A binder for this site on Takifugu growth arrest and DNA-damage-inducible protein beta b has to cover a broad, greasy surface without stranding the polar groups set into it. The target's helices present phenylalanine, leucine, isoleucine and alanine, with a tyrosine and a histidine among them and aspartates at the edges. Burying hydrocarbon is generally favorable, but a polar group that loses its water needs a new partner.

Target sequence: LDLFLDQVDYFVDLTMTLEDLIGTGNRDKRLDPVSQALEELLVAAQRQDCLTLGVYESAKLMNVDPDSVVLCVLATDEEDEDDIALQIHFTLLQAFCCDNDVNILRLSGMRRLTQLLEDDAGVGTEPRDLHCILVTNPPVQPLQCQALQHVSSFCQESRGQNQWVPCLELQDR

The starting design is a three-helix minibinder of 63 residues: GPSYIRALIYKAYEESGGDFREFLERLLELLEEALPEADEEEQALIEIWIRLVRTALRELEQQ

A model of the two together, with the target as the first chain:
Amino acid sequence: LDLFLDQVDYFVDLTMTLEDLIGTGNRDKRLDPVSQALEELLVAAQRQDCLTLGVYESAKLMNVDPDSVVLCVLATDEEDEDDIALQIHFTLLQAFCCDNDVNILRLSGMRRLTQLLEDDAGVGTEPRDLHCILVTNPPVQPLQCQALQHVSSFCQESRGQNQWVPCLELQDR
Amino acid sequence: GPSYIRALIYKAYEESGGDFREFLERLLELLEEALPEADEEEQALIEIWIRLVRTALRELEQQ
Repeated sequence: LDLFLDQVDYFVDLTMTLEDLIGTGNRDKRLDPVSQALEELLVAAQRQDCLTLGVYESAKLMNVDPDSVVLCVLATDEEDEDDIALQIHFTLLQAFCCDNDVNILRLSGMRRLTQLLEDDAGVGTEPRDLHCILVTNPPVQPLQCQALQHVSSFCQESRGQNQWVPCLELQDR
Repeated sequence: GPSYIRALIYKAYEESGGDFREFLERLLELLEEALPEADEEEQALIEIWIRLVRTALRELEQQ
């Protein structure tokens, strides 16, 4: 398994994110403004009906209209590390995003993510798959959120440093 | 549905012997074999994952 996952990591250049997530005492506080901007973006996108939730629903949208997607978020916690199928879904979605120049990042802090998006489903009926989230920008009613520029710039700067899939962490509040 | 794709992924992983290129090639074969047996809704889903696997194989060949 480790050798297989090493090959997956080499394929999509994920090396820096796993070690940073495991190193709990080495949190990079310089990323806090970006993580906060991501929270603002996700809340605003949900309110404006610009989120697609779920690995399979996201794959469908990416194949039909990838140009509408302004950000792909792949979210996991350590409980998901042994889920080979999820890791492969992520690998395939990452390859597609990179091939189509879609901004993509990895996210940890699933408890905060669930809380952040739960208000619409706080009295909700069924759990949602938050492992993959797409933020879209419709041409008729474009997403209105100043935080989008901050997150987009972060992704582009990371790409310029050859980190095509940067990692962020959401902190419990 | 989604559990069907997960089952094919695990089968391809087992049959590949831990080699990622062989995994992708085997997964592609399994998806293509499943396509004619699937109903219209499942075919649409399988075709999506075939496209994703083909994209990954192309990128792997260029490394």

Every structure and binding outcome here is computed, not measured. Each mutant is compared with the parent sequence, meaning the best design so far.

## Mutant 1: R6D/Y13I/F23Y

In the R6D/Y13I/F23Y mutant, the binder's predicted hold on the target is stronger. In binder helix 1, Arg6 forms a salt bridge with target Asp83. Asp6 gives that up, stays against target Ala85 and forms a hydrogen bond to target His89. Binder Tyr13 touches target Leu1, Phe4 and Ile84, of which the smaller Ile13 keeps only Phe4. In helix 2, Tyr23 lies against target Phe4 and Ile88 just as Phe23 does. Elsewhere, binder Trp49 gains a hydrogen bond to target His89 but leaves Leu92.

Better pairing of the histidine may contribute, although no single swap can take the credit. All three enter the parent sequence.

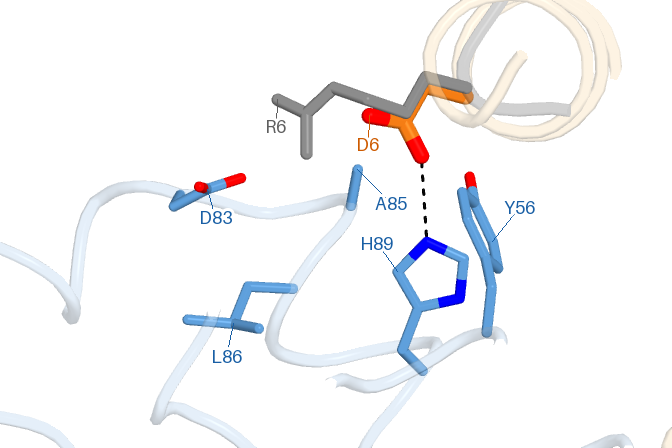
R6D, with the old side chain gray, the new one orange, and target Tyr56, Asp83, Ala85 and His89 blue. Throughout, dashed lines are the polar contacts of just the one model drawn; a bond that most other predictions lack is treated as absent in the text.

## Mutant 2: Y23E

My guess, from the prediction, is that Y23E weakens binding. The ring of binder Tyr23 covers target Phe4 and Ile88, whereas glutamate finds no lasting partner, and binder Ile13 also loses Phe4. A carboxylate is costly to strip of water and probably suits this hydrocarbon patch poorly. Tyr23 stays.

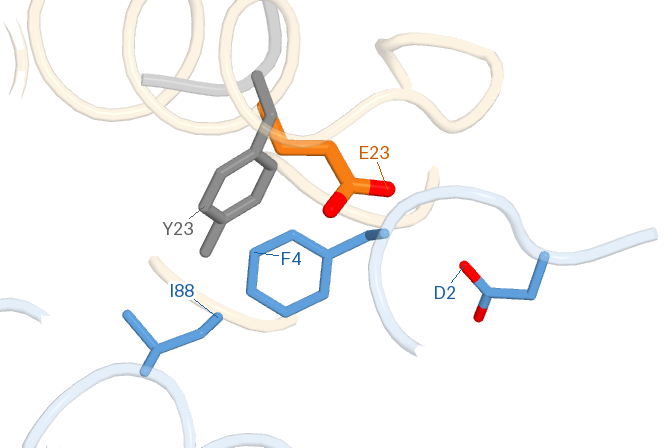
Y23E beside target Asp2, Phe4 and Ile88.

## Mutant 3: T55E

It seems that T55E, placed in the parent sequence, is highly unfavorable to predicted binding. Thr55, in binder helix 3, rests against target Phe96 and Asp99. With glutamate there, the binder cannot be placed reliably, so there are no new contacts to interpret. Repulsion between the longer, acidic side chain and Asp99 is a plausible cause. Thr55 is retained.

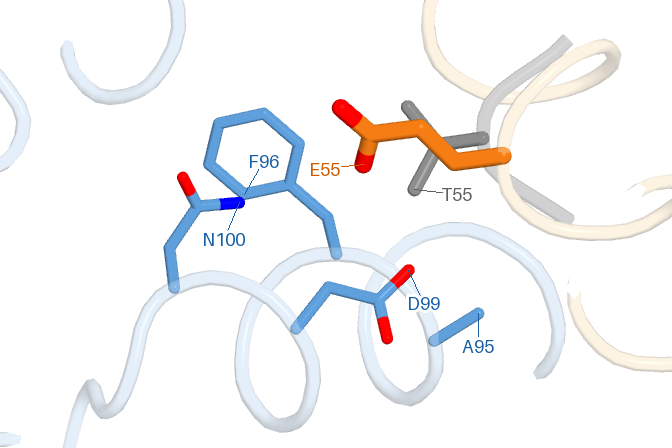
T55E with target Ala95, Phe96, Asp99 and Asn100.

## Mutant 4: Y23A

For Y23A, modelled binding deteriorates relative to the parent sequence. Binder Ala23 still touches target Phe4 but no longer reaches Ile88, which binder Phe20 now contacts. Since alanine carries no charge, this result and Y23E together suggest that losing the ring is itself costly. The swap is dropped.

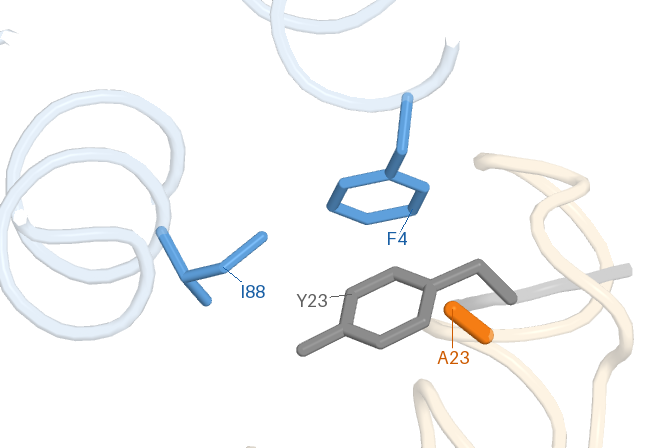
Y23A next to target Phe4 and Ile88.

## Mutant 5: W49Y

With W49Y, the binder is predicted to hold the target more tightly. Trp49, in binder helix 3, meets target Tyr56, Ala59 and His89 and hydrogen-bonds to the histidine. Tyrosine keeps all of this and adds target Leu92. Nearby, binder Ile9 reaches target His89, and binder Leu45 reaches target Tyr56.

The slimmer ring may let the surfaces settle closer while still offering a polar partner. Tyr49 joins the parent sequence.

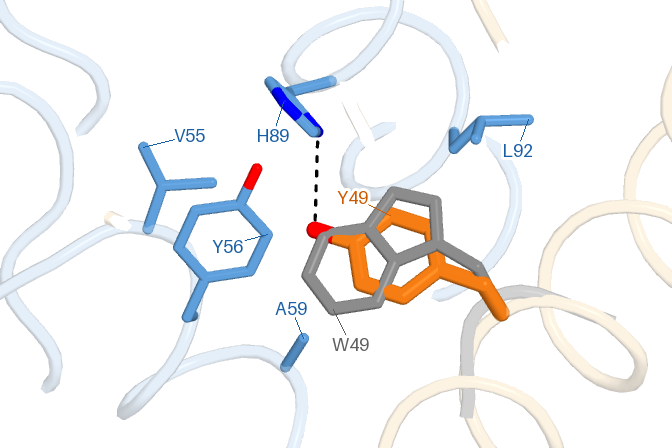
W49Y among target Val55, Tyr56, Ala59, His89 and Leu92.

## Mutant 6: R51Y

My reading of the prediction is that R51Y greatly weakens binding. At this helix 3 position, arginine and tyrosine both merely graze target Asn63. Binder Thr55 loses target Phe96, but the contacts do not explain so large an effect. Arg51 stays.

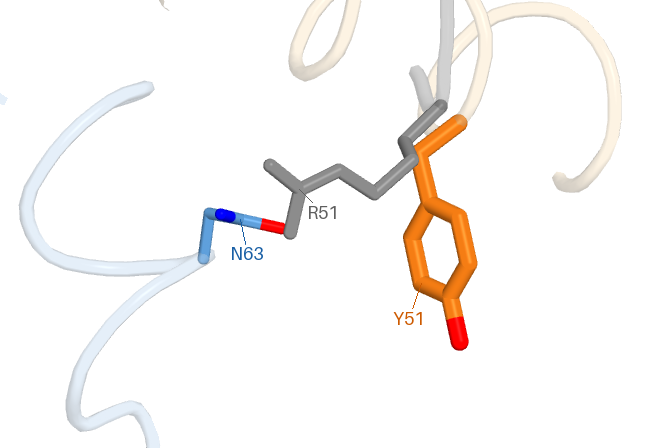
R51Y near target Asn63.

## Mutant 7: E59Q

E59Q appears largely inconsequential for computed binding. Glu59, late in binder helix 3, touches target Phe11 and Asp99, bringing two negative charges close together. Glutamine removes that pairing, keeps Phe11 and lies against target Ala95, hydrogen-bonding to its backbone. Meanwhile, binder Gln63 gains target Phe11 and binder Thr55 loses target Phe96. Appealing local chemistry brings no clear net gain, and the parent sequence keeps Glu59.

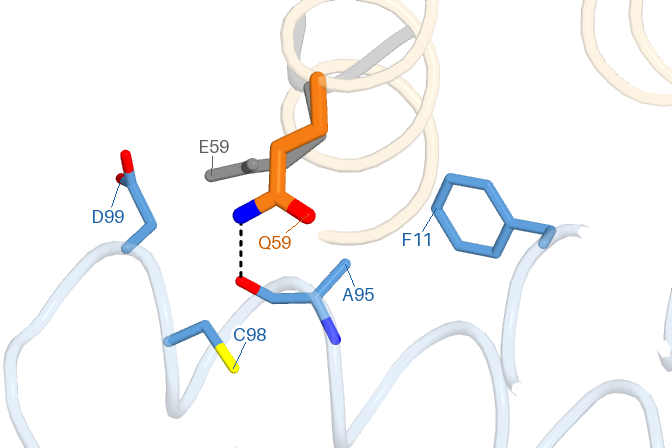
E59Q with target Phe11, Ala95, Cys98 and Asp99.

## Mutant 8: F20Y

Relative to the parent sequence, predicted binding declines with F20Y. Phe20, in binder helix 2, sits against target Phe11 and Thr91. Tyrosine keeps both and adds target Val8, while binder Thr55 loses target Phe96. The hydroxyl gains no hydrogen bond to the target, so it may be paying for burial without compensation. Phe20 remains.

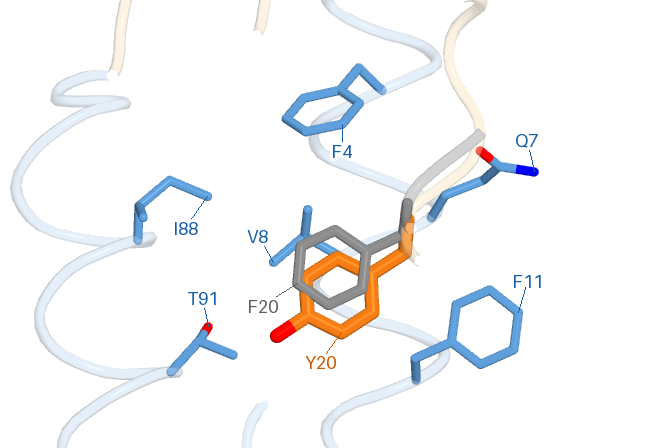
F20Y amid target Phe4, Gln7, Val8, Phe11, Ile88 and Thr91.

## Mutant 9: F20H

In the F20H mutant, the binder's modelled grip is about the same. Histidine leaves target Phe11, meets Ile88 and hydrogen-bonds to Thr91. The binder also shifts: its Asp6 gains a backbone hydrogen bond to target Tyr56, while its Leu45 loses that tyrosine and other packing contacts lapse.

A polar ring thus seems tolerable here when it finds a partner, though the shift complicates the comparison. The swap is not carried forward.

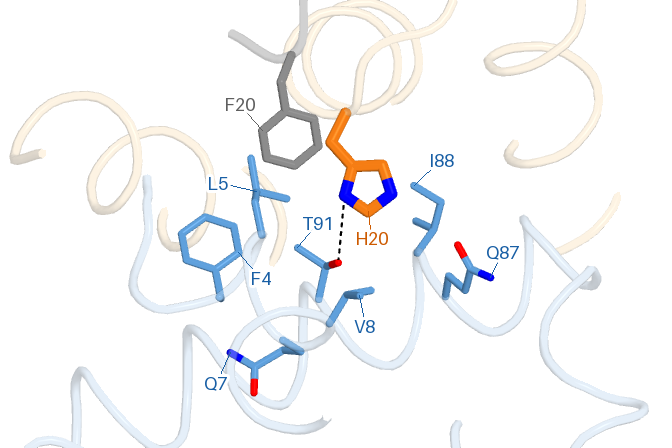
F20H with target residues including Phe4, Gln7, Ile88 and Thr91.

## Mutant 10: Y23F

I expect from the model that Y23F leaves binding essentially unchanged. In the current parent sequence, Tyr23 touches target Ile88; phenylalanine touches both Ile88 and Phe4. Binder Ile9 loses target Ala85 and His89, and binder Phe20 loses target Thr91. Set beside the glutamate and alanine mutants, this suggests that the ring matters at position 23 and the hydroxyl is optional. Tyr23 is kept.

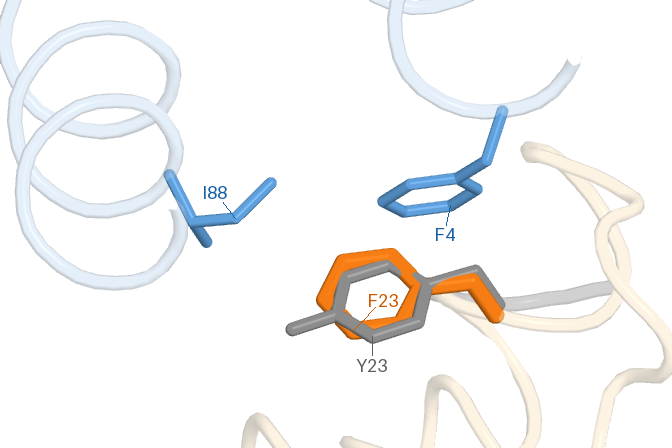
Y23F beside target Phe4 and Ile88.

## Mutant 11: D6Y/F20W/L45Y

It seems that D6Y/F20W/L45Y is very unfavorable to predicted binding. Binder Asp6 hydrogen-bonds to target Tyr56 and His89. Tyr6 lies against both and makes a backbone hydrogen bond to Tyr56, but has none to the histidine. Binder Trp20 trades target Phe11 and Thr91 for Gln87 and Ile88. In helix 3, Tyr45 touches target Tyr56 and Lys60, as leucine does.

The lost polar pairing or the added bulk could be responsible, and the three effects cannot be separated. None of the swaps is kept.

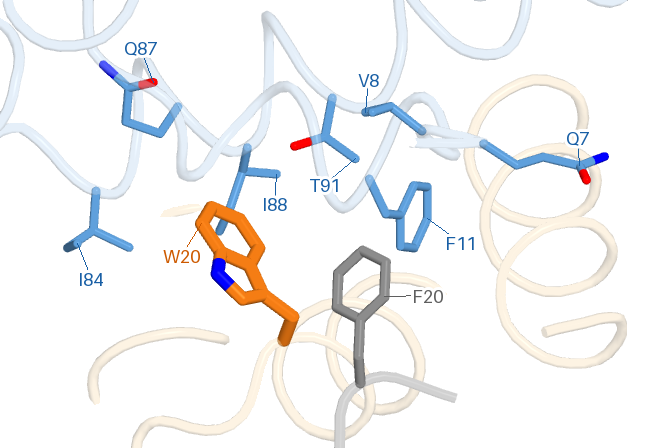
F20W with target residues including Phe11, Gln87, Ile88 and Thr91.

## Mutant 12: Y49F

For Y49F, computed binding falls below that of the parent sequence. The binder's ring still meets target Tyr56, His89 and Leu92, but both the hydrogen bond to His89 and the contact with target Ala59 disappear. Because only the hydroxyl is removed, this is good evidence that it contributes. Tyrosine apparently combines the hydrogen bonding available to tryptophan with the compactness of phenylalanine, and it stays.

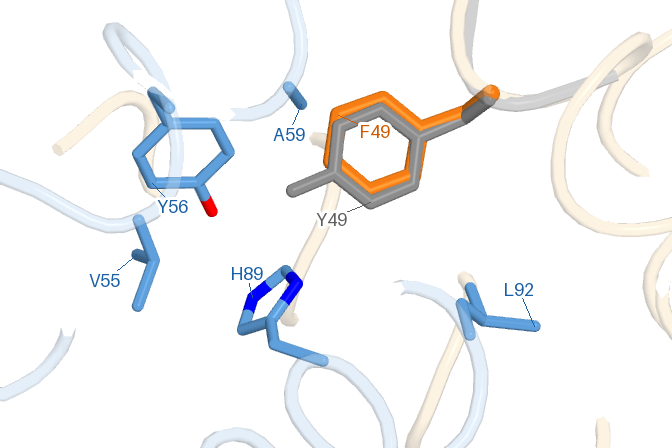
Y49F among target Val55, Tyr56, Ala59, His89 and Leu92.

## Mutant 13: E47D/I48G/E59Q

In the E47D/I48G/E59Q mutant, the binder's predicted hold is stronger. All three swaps lie in helix 3. Glu47 has no lasting target contact, and Asp47 only brushes target Asn63. Ile48 rests on target Ala59, Lys60 and Asn63, whereas Gly48 just skims Ala59 and Asn63. Gln59 keeps target Phe11 and Asp99 without the charge conflict and again bonds to the backbone of target Ala95. Binder Arg51 now lies against target Asn63 and Phe96, and binder Leu52 reaches target Ala59.

Glycine usually destabilizes a helix, but removing a branched side chain may let its neighbors approach the target. Since E59Q alone makes little difference, the gain presumably needs at least one of the other swaps. All three enter the parent sequence.

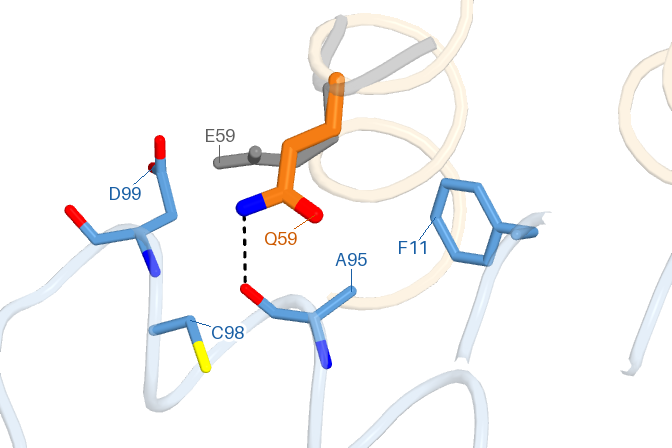
E59Q alongside target Phe11, Ala95, Cys98 and Asp99.

## Mutant 14: P2K/I5A/I9E

My guess, following the model, is that P2K/I5A/I9E sharply weakens binding. Lys2, in the binder's opening loop, and Ala5, in helix 1, both maintain contact with target Tyr56. Binder Ile9 covers target Ala85, Ile88 and His89; Glu9 abandons the first two and hydrogen-bonds to Tyr56 and His89. At the same time, binder Asp6 and Tyr49 lose their bonds to His89.

The new carboxylate may displace the histidine's existing partners while sacrificing nonpolar cover, though the other swaps could share the blame. The parent sequence stands.

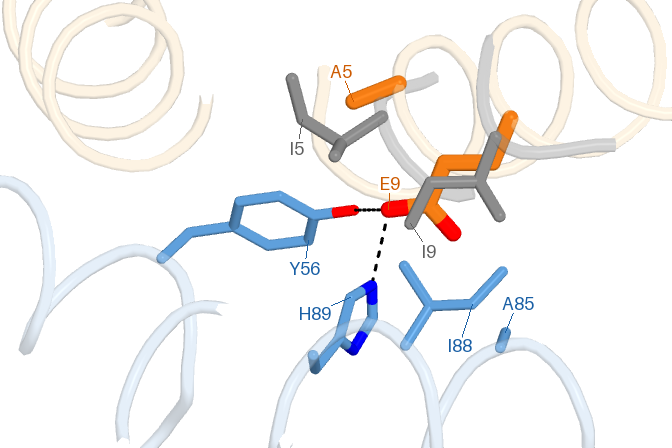
I9E and I5A with target Tyr56, Ala85, Ile88 and His89.

## Mutant 15: P2V/I9G/Y10E

Placed in the parent sequence, P2V/I9G/Y10E looks unfavorable to modelled binding. Binder Val2 touches target Tyr56, as proline does. In helix 1, however, Gly9 loses all the contacts of Ile9, and Glu10 loses those of Tyr10 with target Ile84 and Ala85. Uncovering this nonpolar stretch is a likely cost, and glycine may also loosen the helix. These swaps are discarded.

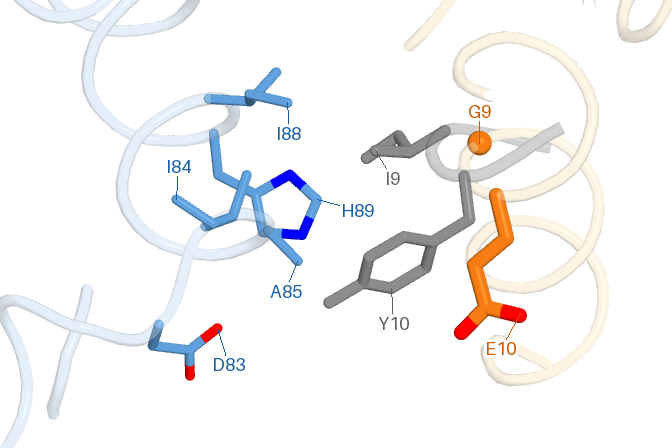
I9G and Y10E with target Asp83, Ile84, Ala85, Ile88 and His89.

## Mutant 16: D6F/A56R/R58K

For D6F/A56R/R58K, predicted binding deteriorates severely. No trustworthy arrangement of the complex emerges, so we can reason only from the parent sequence. Phenylalanine cannot reproduce the side-chain hydrogen bonding of binder Asp6 with target Tyr56 and His89. In binder helix 3, Ala56 lightly touches target Phe11, Leu92 and Ala95, where a long, charged arginine may not fit. Binder Arg58 forms a salt bridge with target Asp99, which lysine might or might not preserve. No cause is isolated, and no swap is kept.

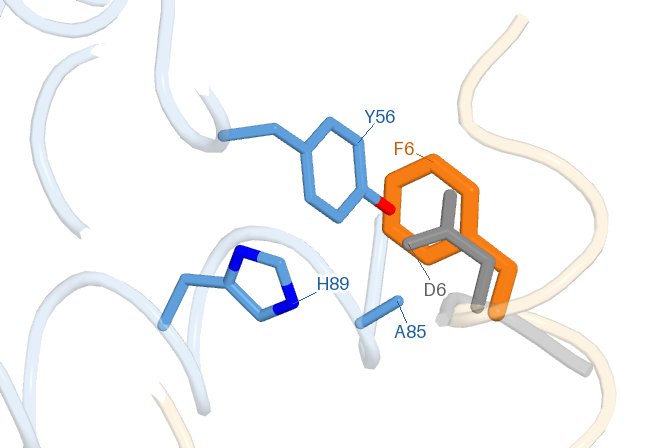
D6F near target Tyr56, Ala85 and His89.

## Mutant 17: Y10D/L24R/Q59L

With Y10D/L24R/Q59L, the binder's hold is expected to be weaker. Binder Asp10 loses target Ile84 and only grazes Ala85. In helix 2, Arg24 exchanges leucine's faint contact with target Leu92 for one with Thr91. Binder Leu59 keeps target Ala95 and Asp99 but loses Phe11 and the backbone hydrogen bond. Binder Phe20 also parts from target Phe4 and Gln7. The cost may be spread over these losses, and the parent sequence is retained.

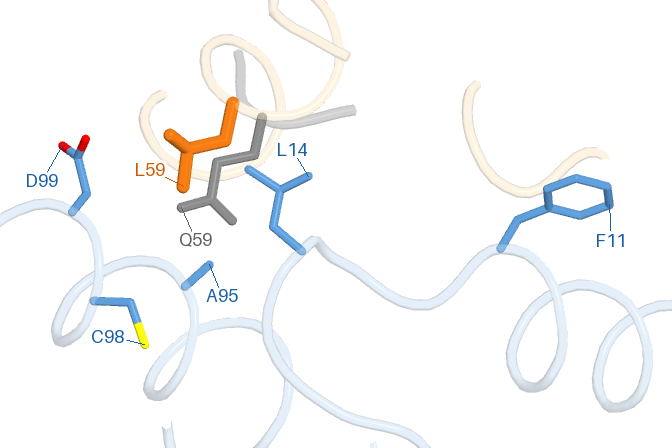
Q59L with target Phe11, Leu14, Ala95, Cys98 and Asp99.

## What the target asks of a binder

The best design is mutant 13, which carries R6D/Y13I/F23Y/E47D/I48G/W49Y/E59Q. Its predicted binding is far better than that of the start, and its interface is modelled with confidence.

Final sequence: GPSYIDALIYKAIEESGGDFREYLERLLELLEEALPEADEEEQALIDGYIRLVRTALRQLEQQ

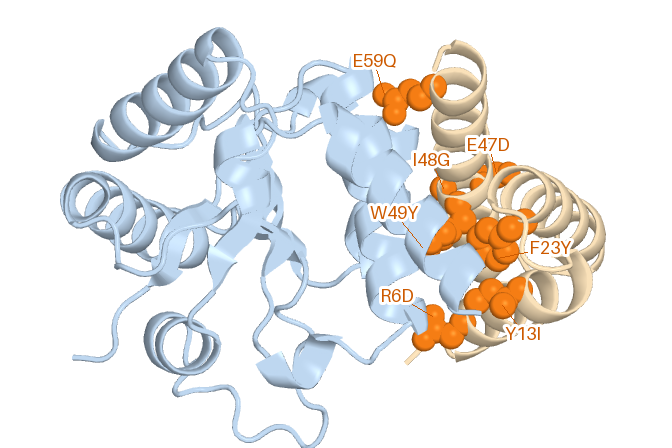
The final complex, with the target pale blue, the binder pale orange and side chains that differ from the start as orange spheres.

Around target Tyr56 and His89, the predictions favor nonpolar cover combined with well-placed hydrogen bonds. The clearest case is binder Tyr49, which outperforms both tryptophan and phenylalanine. Binder Asp6 supplies further hydrogen bonds, while binder Ile9 and Tyr10 cover target Ile84, Ala85 and Ile88. Replacing these three in the improved designs goes with weaker predicted binding, although that evidence comes only from combined swaps.

Near target Phe4, Phe11 and Ile88, the predictions favor rings: tyrosine or phenylalanine at binder position 23, and phenylalanine or histidine at position 20. They disfavor glutamate or alanine at 23 and tyrosine at 20.

Along binder helix 3, they favor keeping Arg51 and Thr55, and they support Asp47, Gly48 and Gln59 as a set. In that arrangement, binder Leu52 covers target Ala59, Leu92, Leu93 and Phe96, and binder Arg58 pairs with target Asp99. The choices they argue against here are glutamate at binder position 55, beside that aspartate, tyrosine at 51 and, less certainly, a bulky charged residue at 56.